Mutating a minibinder against a bacterial oxidoreductase

The target is a bacterial TIGR03619 family F420-dependent LLM class oxidoreductase, possibly just one domain of it.

Target sequence: MKFGVMFSNVAAFAEPEGARALATTAEEVGFESVWTVEHAVVPKGYESAYPYSPSGKMPGGEFIALPDPFVWLSYVAALTSTIKLGTGIAILPQRNPVITAKEVASLDRLSSGRVLLGVGAGWLAEEFAALGVPFERRGDRLDEYIKALRVLWNDESPTFSGEFVSFTDCVCLPQPTRRQRPHRHRRSYTSSCSTGRRARRRLLPGVGQTG

Starting binder sequence: MKFKYSKEEIKEIIKAFKELLEKKGIEILFPQLDPDNLKFVAVDDKGKSLKKEDIKEIYDKFNLKF

Backbone model:
């Protein structure tokens, strides 16, 4: 039986003492994995509907602390030895895919191959706007960015020509420790990428799926 | 300071929940924190939460609030 901890980087576990206590004790008692959630910003009074609550509002509201997933996972990677380090989910289309490829590969090397990358399209249009990234076509960007990540990680001289991202004859080092692949959530339509407590469970064991 | 639990308290709480998850065949623990209380939610492979009756003993033992 494999057990995971969700929302691992939230609120009190955003603090150094909480992050250490959660990650090290989860490993000590035999959890397989810890999983982070992501928001870069939550604009006050956002009107976009959170798809996994009848109220349309996120649990904990706008004021809950949420460290960046890769930074939080890097912190706990240094404090642990075996527990898997998952994103459930990283909002790939609101990030630069080349920078994300570097962050993920770096974390994977520094953690000796413990990264589980879960990705989704996101739902908070106001967050995309604050990041200067189009909300439209985020599903298409997600699909393309997954392909770009694989090229950056696996090819000797990455070359990719996409609609949203292009690069030619690059070097992206380090590479991931092994056959790293983004675990694709189905394109995160607001209805299909449920972050409801029950749907997230099926996503955590390194399996990209939606409820 | 917002984190009010010792590492030992967290360990004992998640250990108790891990034992319950093993009995119920449930694979995911959701530590859900509000600013005033440490809460945990467990979800089965079909997305159903554990009932309050199933977790009440753990909540009472560690003075957690629903």
């Amino acid at each position: 039986m494999k057990f995971g901890v969700m929302f691992s980087n939230v609120a009190a576990f955003a603090e150094p003492e909480g992050a250490r206590a959660l990650a090290t004790t989860a490993e000590e008692v035999g959890f397989e994995s810890v999983w982070t959630v992501e928001h870069a910003v939550v604009p006050k009074g956002y009107e976009s509907a959170y798809p996994y609550s009848p109220s349309g509002k996120m649990p904990g509201g706008e004021f809950i602390a949420l460290p960046d997933p890769f930074v939080w996972l890097s912190y706990v990677a240094a404090l642990t030895s075996t527990i898997k380090l998952g994103t459930g989910i990283a909002i790939l289309p609101q990030r630069n895919p080349v920078i994300t490829a570097k962050e993920v590969a770096s974390l994977d090397r520094l953690s000796s191959g413990r990264v589980l990358l879960g990705v989704g399209a996101g739902w908070l249009a106001e967050e995309f706007a604050a990041l200067g990234v189009p909300f439209e076509r985020r599903g298409d960007r997600l699909d393309e960015y997954i392909k770009a990540l694989r090229v950056l990680w696996n090819d000797e001289s990455p070359t990719f020509s996409g609609e949203f991202v292009s690069f030619t004859d690059c070097v992206c080092l380090p590479q991931p420790t092994r056959r790293q692949r983004p675990h694709r959530h189905r394109r995160s339509y607001t209805s299909s990428c449920s972050t409801g407590r029950r749907a997230r469970r099926r996503l955590l064991p390194g399996v990209g799926q939606t409820g | 300071m917002k984190f009010k639990y010792s590492k030992e308290e967290i360990k004992e709480i998640i250990k108790a929940f891990k034992e319950l998850l093993e009995k119920k065949g449930i694979e995911i623990l959701f530590p859900q924190l509000d600013p005033d209380n440490l809460k945990f939610v467990a979800v089965d492979d079909k997305g159903k939460s554990l009932k309050k009756e199933d977790i009440k003993e753990i909540y009472d033992k560690f003075n957690l609030k629903f």

Every structure here is predicted, and every effect comes from comparing computed interfaces rather than from measurement.

The starting binder is our first template. Its Lys15 touches target Val29, its Leu21 target Phe3 and Phe31, and its Ile28 target Met6. Do K15R, L21F and I28V together disrupt association with the target?

Yes, predicted association is disrupted, so the template stays. The mutant has no reliable placement on the target, and we cannot tell which mutation is responsible.

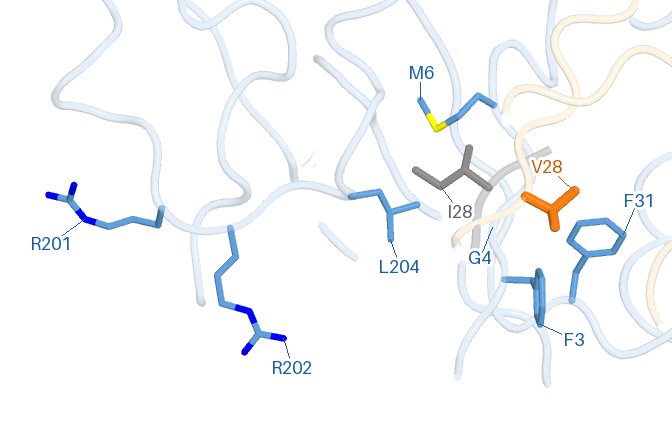
I28V, with the old side chain gray, the new one orange, and target residues including Met6 and Phe31 blue. The close-ups each come from a single predicted structure, whose polar contacts are dashed; the text counts only contacts that most of the models share.

Binder Phe3 lies against target Ala12, Phe13, Glu17, Gly18 and Ala21. Binder Glu27 touches target Met1 and pairs backbones with target Gly4. Does F3E with E27Y improve binding, or is it a liability?

It's a large predicted liability, and no dependable complex emerges. Putting a charge into a mostly nonpolar patch is a plausible cause, though Tyr27 may contribute.

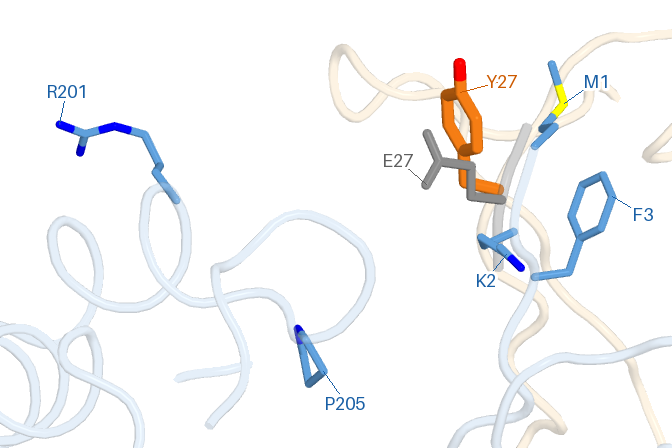
E27Y with target Met1, Lys2 and Phe3.

With F3D and E27K replacing that same binder ring and glutamate, does the binder become less sticky toward the target?

Yes, it is predicted to be less sticky, and its position is again uncertain. Both mutants trade an aromatic ring for an acid, which suggests the ring matters without isolating it.

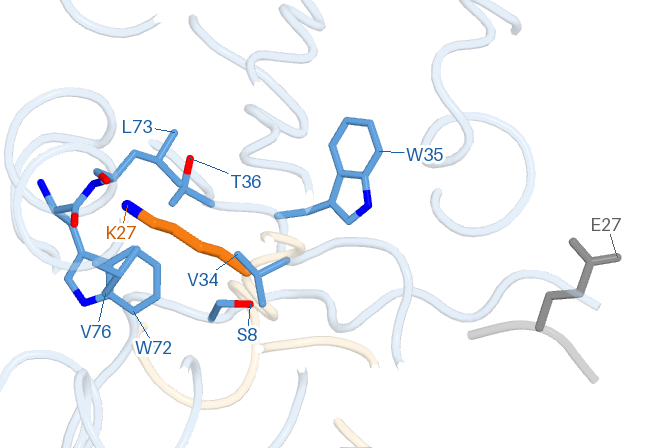
E27K laid onto the template's pose, with target Val34, Trp35 and Thr36.

Lys11, on the binder's first helix, touches target Thr25 and Val29 and forms a salt bridge with target Glu28. Does K11F disrupt association?

No, modelled association is about the same, and Lys11 stays. The phenylalanine rests against the same residues, so its packing may make up for the lost charge pair.

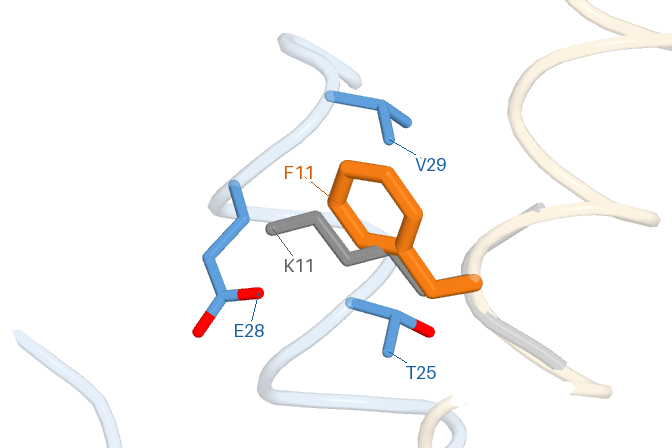
K11F with target Thr25, Glu28 and Val29.

Binder Ile10 meets target Ala21, binder Leu21 meets target Phe3 and Phe31, and binder Phe30 covers target Met6 and Phe7. Do I10L, L21M and F30Y improve binding, or are they a liability?

They improve predicted binding, and this mutant becomes the template. Leu10 also reaches target Leu22, while Met21 and Tyr30 keep their predecessors' partners. These conservative changes may refine the hydrophobic fit, but none can be credited alone.

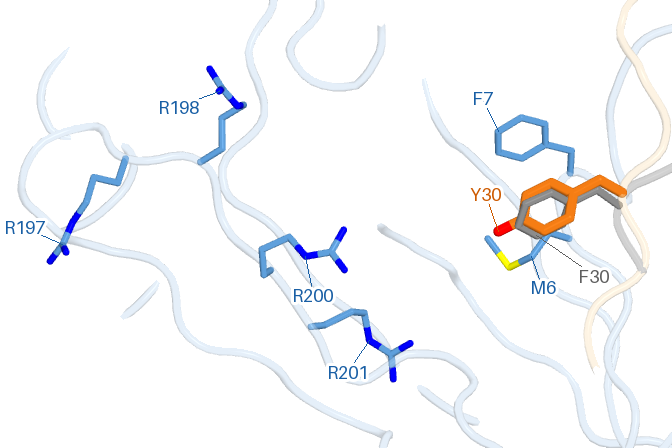
F30Y with target Met6, Phe7 and Arg200.

In this template, Ile14 touches target Thr25 and Phe31, Glu27 still meets target Met1 and Gly4, and Asp45 has no consistent partner. Do I14L, E27D and D45N make the binder less sticky?

No, it is computed to be about equally sticky, and the template stays. Leu14 exchanges target Phe31 for Ala26 and Val29, Asp27 keeps the backbone bond, and Asn45 grazes target Gly208 and Gln209. Binder Lys11 loses its salt bridge, so gains and losses may cancel.

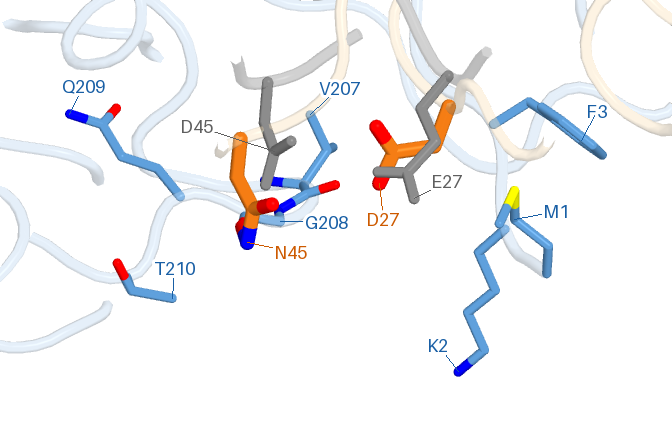
E27D and D45N with target Met1, Gly208 and Gln209.

Binder Lys18 lies along target Phe3, Val29, Gly30 and Phe31, hydrogen bonding to the Val29 backbone. Binder Leu33 touches target Phe7, Val10, Pro59 and Gly60. Does K18W with L33I disrupt association?

Yes, predicted association is severely disrupted, leaving no trustworthy arrangement to inspect. A bulky ring may fit poorly where a slender lysine lay, or isoleucine's branching may not suit position 33.

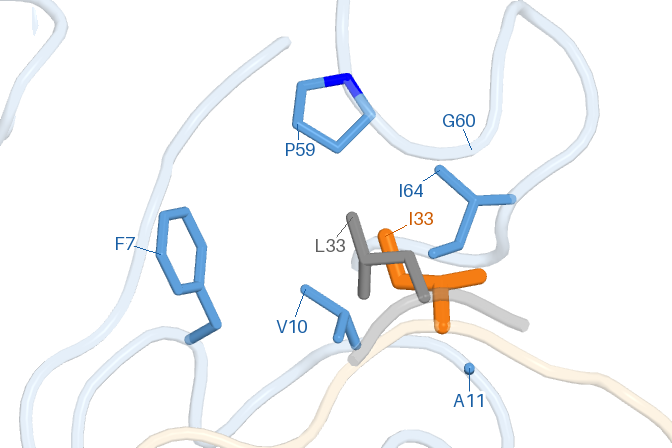
L33I with target Phe7, Val10, Pro59 and Gly60.

Binder Lys7 touches target Ala21, hydrogen bonds to Thr24 and pairs with Glu28. Suppose it changes along with binder Lys18, beside target Val29, and binder Glu27, beside target Met1. Do K7H, K18I and E27L help binding or hurt it?

They hurt predicted binding greatly, and the mutant cannot be placed with confidence. Losing the polar bonds of both lysines could loosen the helix, though the individual effects are unknown.

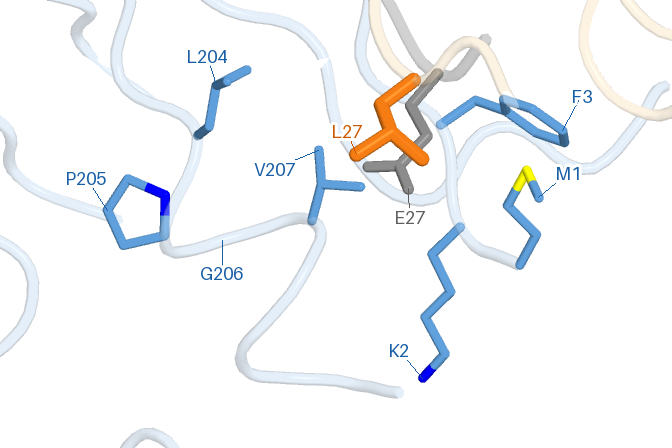
E27L with target Met1, Lys2 and Phe3.

Val43, on the binder's second strand, makes no lasting contact with the target. Can you tell whether V43E leaves the binder less sticky?

It becomes stickier in the prediction, and Glu43 joins the template. The glutamate reaches target Pro205, and binder Lys7 regains a contact with target Thr25. Greater length may be what helps, since no salt bridge appears.

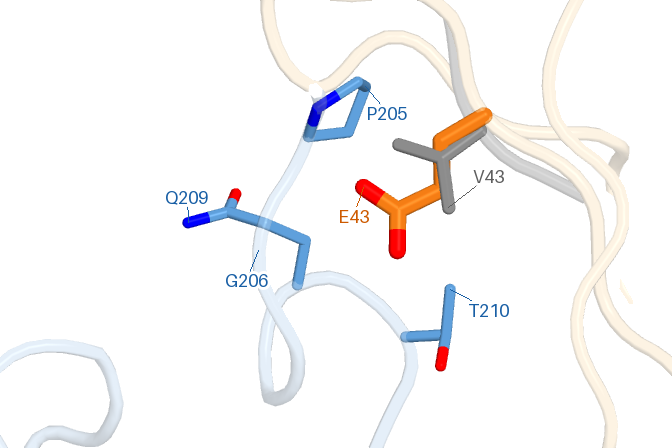
V43E with target Pro205, Gly206 and Gln209.

Binder Ile14 now sits against target Thr25, Val29 and Phe31. Does I14L alone disrupt association?

Yes, modelled association is strongly disrupted, and Ile14 stays. Leu14 touches only target Thr25 and Ala26, while the binder also loses the Lys11 salt bridge and the contact between its Phe40 and target Phe13. The changed branching may unsettle the helix. Yet leucine was tolerated alongside E27D and D45N, also without reaching Phe31, so its cost seems to depend on context.

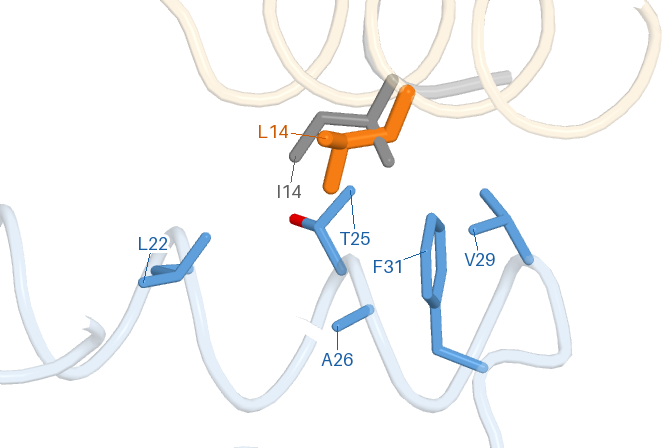
I14L with target Thr25, Ala26, Val29 and Phe31.

Binder Gln32, in the first strand, has no regular target partner. Does Q32Y improve binding, or is it a liability?

It's a predicted liability and is dropped. Tyr32 finds no partner either, while neighboring binder Pro31 gains target Val5 and Leu22 and loses Phe7. These mixed shifts do not clearly explain the result.

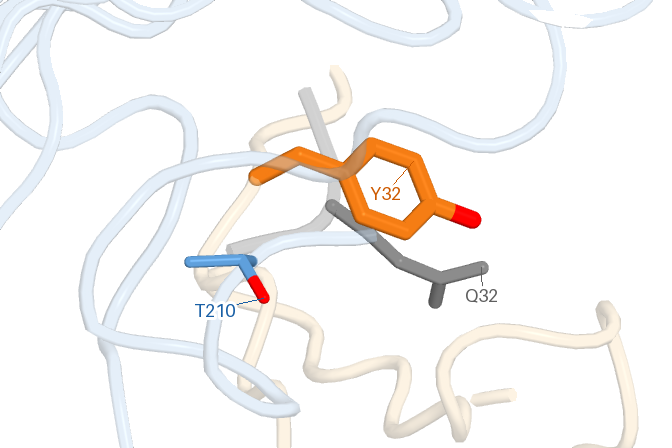
Q32Y with target Thr210.

Binder Lys15 touches target Val29, binder Met21 target Phe3 and Phe31, and binder Glu43 target Pro205. With K15E, M21A and E43K, does the binder become less sticky?

Yes, it is expected to be far less sticky. It sits differently, with Ala21 on target Met1 and neither Glu15 nor Lys43 engaged. Alanine is probably too short to cover the aromatic pair, but either charge reversal could also matter.

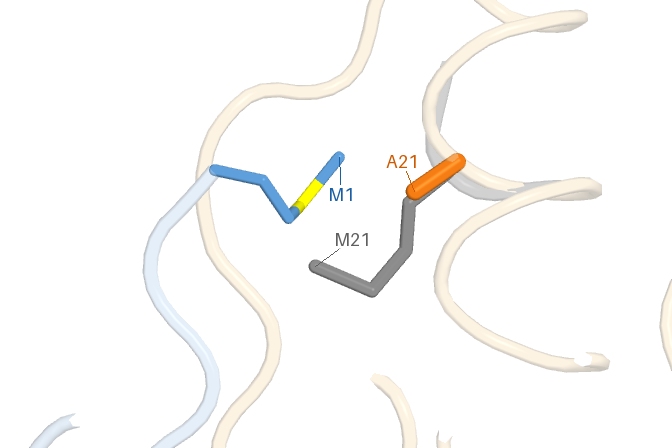
M21A with target Met1, the old binder laid onto the new pose.

Return to binder Ile14, against target Thr25, Val29 and Phe31, and add Lys52, which is unengaged on the binder's second helix. Does I14M with K52E disrupt association?

No, predicted association is promoted, and both mutations enter the template. Met14 touches target Leu22, Thr25, Ala26 and Phe31, although binder Lys11 loses its salt bridge. Flexible methionine plausibly fills this nonpolar patch better. Glu52 makes no stable contact, but its charge may contribute.

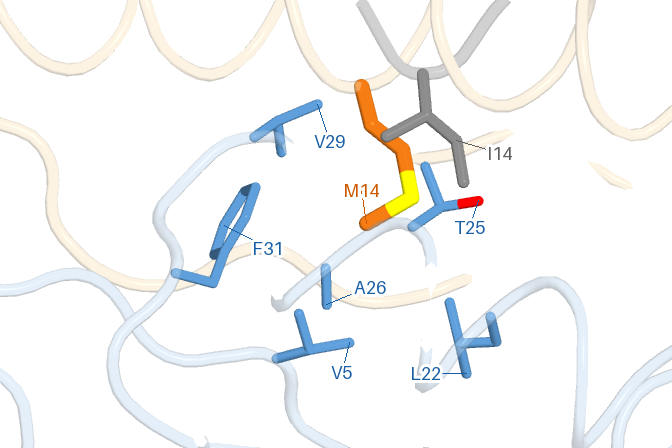
I14M with target Leu22, Thr25, Ala26 and Phe31.

Alongside that methionine's contacts, binder Glu22 touches target Phe3, and binder Asp45 brushes target Ser188 and Arg200. Are M14L, E22K and D45L an improvement or a liability?

They are a liability for computed binding. Leu14 gains target Val29 but gives up Leu22 and Phe31, Lys22 keeps target Phe3, and Leu45 is unengaged. Poorer packing at position 14 is a reasonable suspect, though not isolated here.

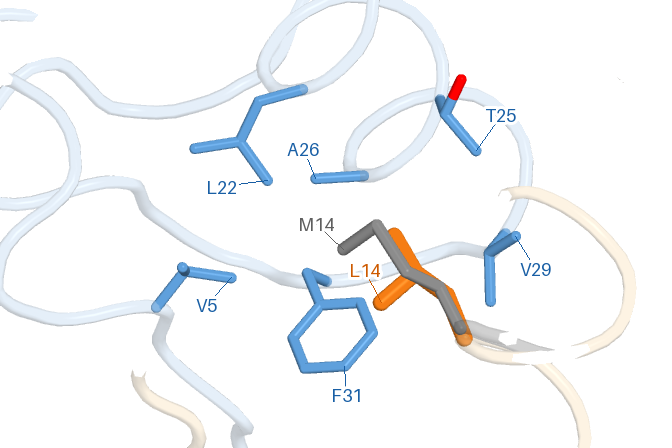
M14L with target Leu22, Val29 and Phe31.

Binder Pro31 rests against target Phe7 and Phe13. Would you expect P31F to make the binder less sticky?

It is less sticky as modelled, so proline stays. The new ring reaches target Val5, Phe13 and Leu22, but binder Met21 loses target Phe31 and binder Phe40 loses target Phe13. The larger residue may crowd its neighbors, or proline's backbone restraint may be missed.

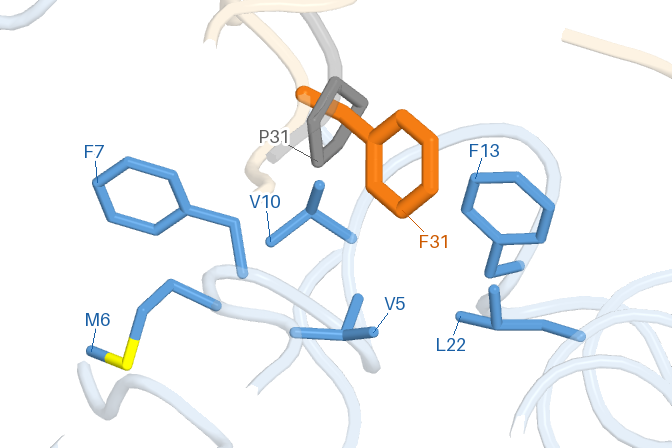
P31F with target Val5, Phe13 and Leu22.

Binder Glu27 now touches target Met1 and Tyr189 besides pairing with Gly4, and binder Leu38 touches target Phe13. Does E27R with L38S disrupt association?

No, predicted association is essentially unaffected, and the template stays. Ser38 leaves the target and Arg27 loses Tyr189, but the Met1 contact and backbone bond persist. A main-chain bond needs no particular side-chain charge, which may explain the tolerance.

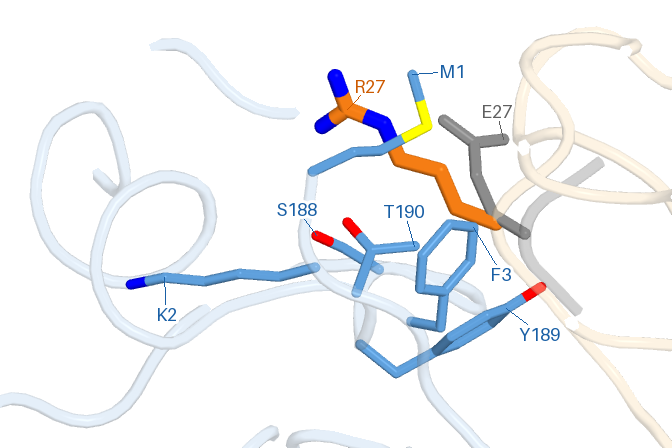
E27R with target Met1 and Tyr189.

Binder Lys7 engages target Ala21, Thr24, Thr25 and Glu28, and binder Lys18 spans target Phe3 and Val29 through Phe31. Changing them with that same Glu27, do K7T, K18W and E27W improve binding, or are they a liability?

They are a predicted liability. Both tryptophans find target Phe3, Trp18 hydrogen bonds to the backbone of target Gly30, and binder Lys11 recovers its salt bridge. Thr7, however, only skims target Ala21 and Thr25, so losing Lys7's polar bonds may outweigh those gains.

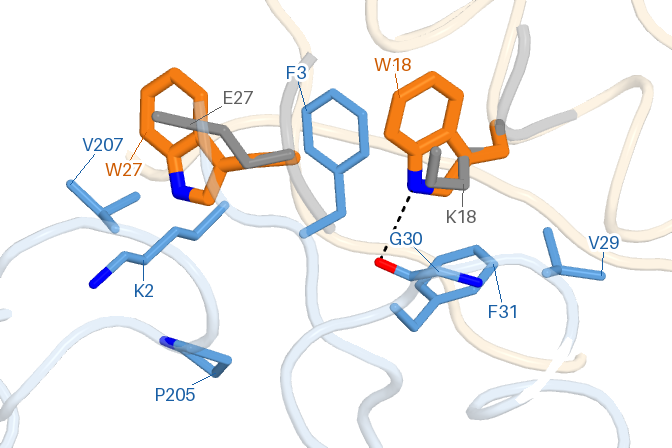
E27W and K18W with target Phe3, Gly30 and Phe31.

The best design is the template carrying I10L, I14M, L21M, F30Y, V43E and K52E. It is predicted to bind far better than the start, with a confidently modelled interface.

Final sequence: MKFKYSKEELKEIMKAFKELMEKKGIEILYPQLDPDNLKFVAEDDKGKSLKEEDIKEIYDKFNLKF

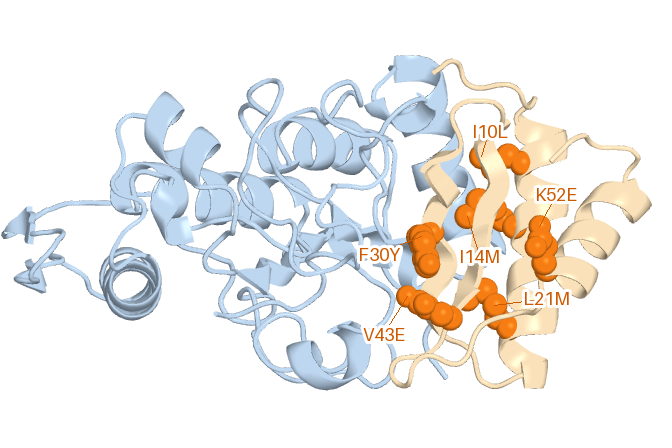
The final complex, with the target pale blue, the binder pale orange, and side chains that differ from the start as orange spheres.

What does this target want from a binder? The predictions favor a helix with an adaptable nonpolar face: Leu10 against target Ala21 and Thr25, Met14 reaching target Leu22 and Phe31, and Met21 over target Phe3 and Phe31. They also favor keeping the binder's long Lys7, which bonds to target Thr24 and Glu28, and Lys18, which lies across target Val29 to Phe31. Most of these preferences are inferred from combined mutations.

Beside the helix, the favored binder pairs the backbone of residues 27 and 29 with target Gly4 and Met6, and covers target Met6 and Phe7 with aromatic Tyr30. Its Phe3, Phe40 and compact Pro31 gather around target Phe13, while its Glu43, beneficial on its own, reaches target Pro205. Binder positions 11, 27 and 38 tolerate some change.

The predictions argue against leucine at binder position 14, phenylalanine at 31 and tyrosine at 32, and less certainly against acids at 3, alanine at 21 and replacing Lys7 or Lys18. A larger side chain can find new contacts and still lower predicted binding, so check what its neighbors lose.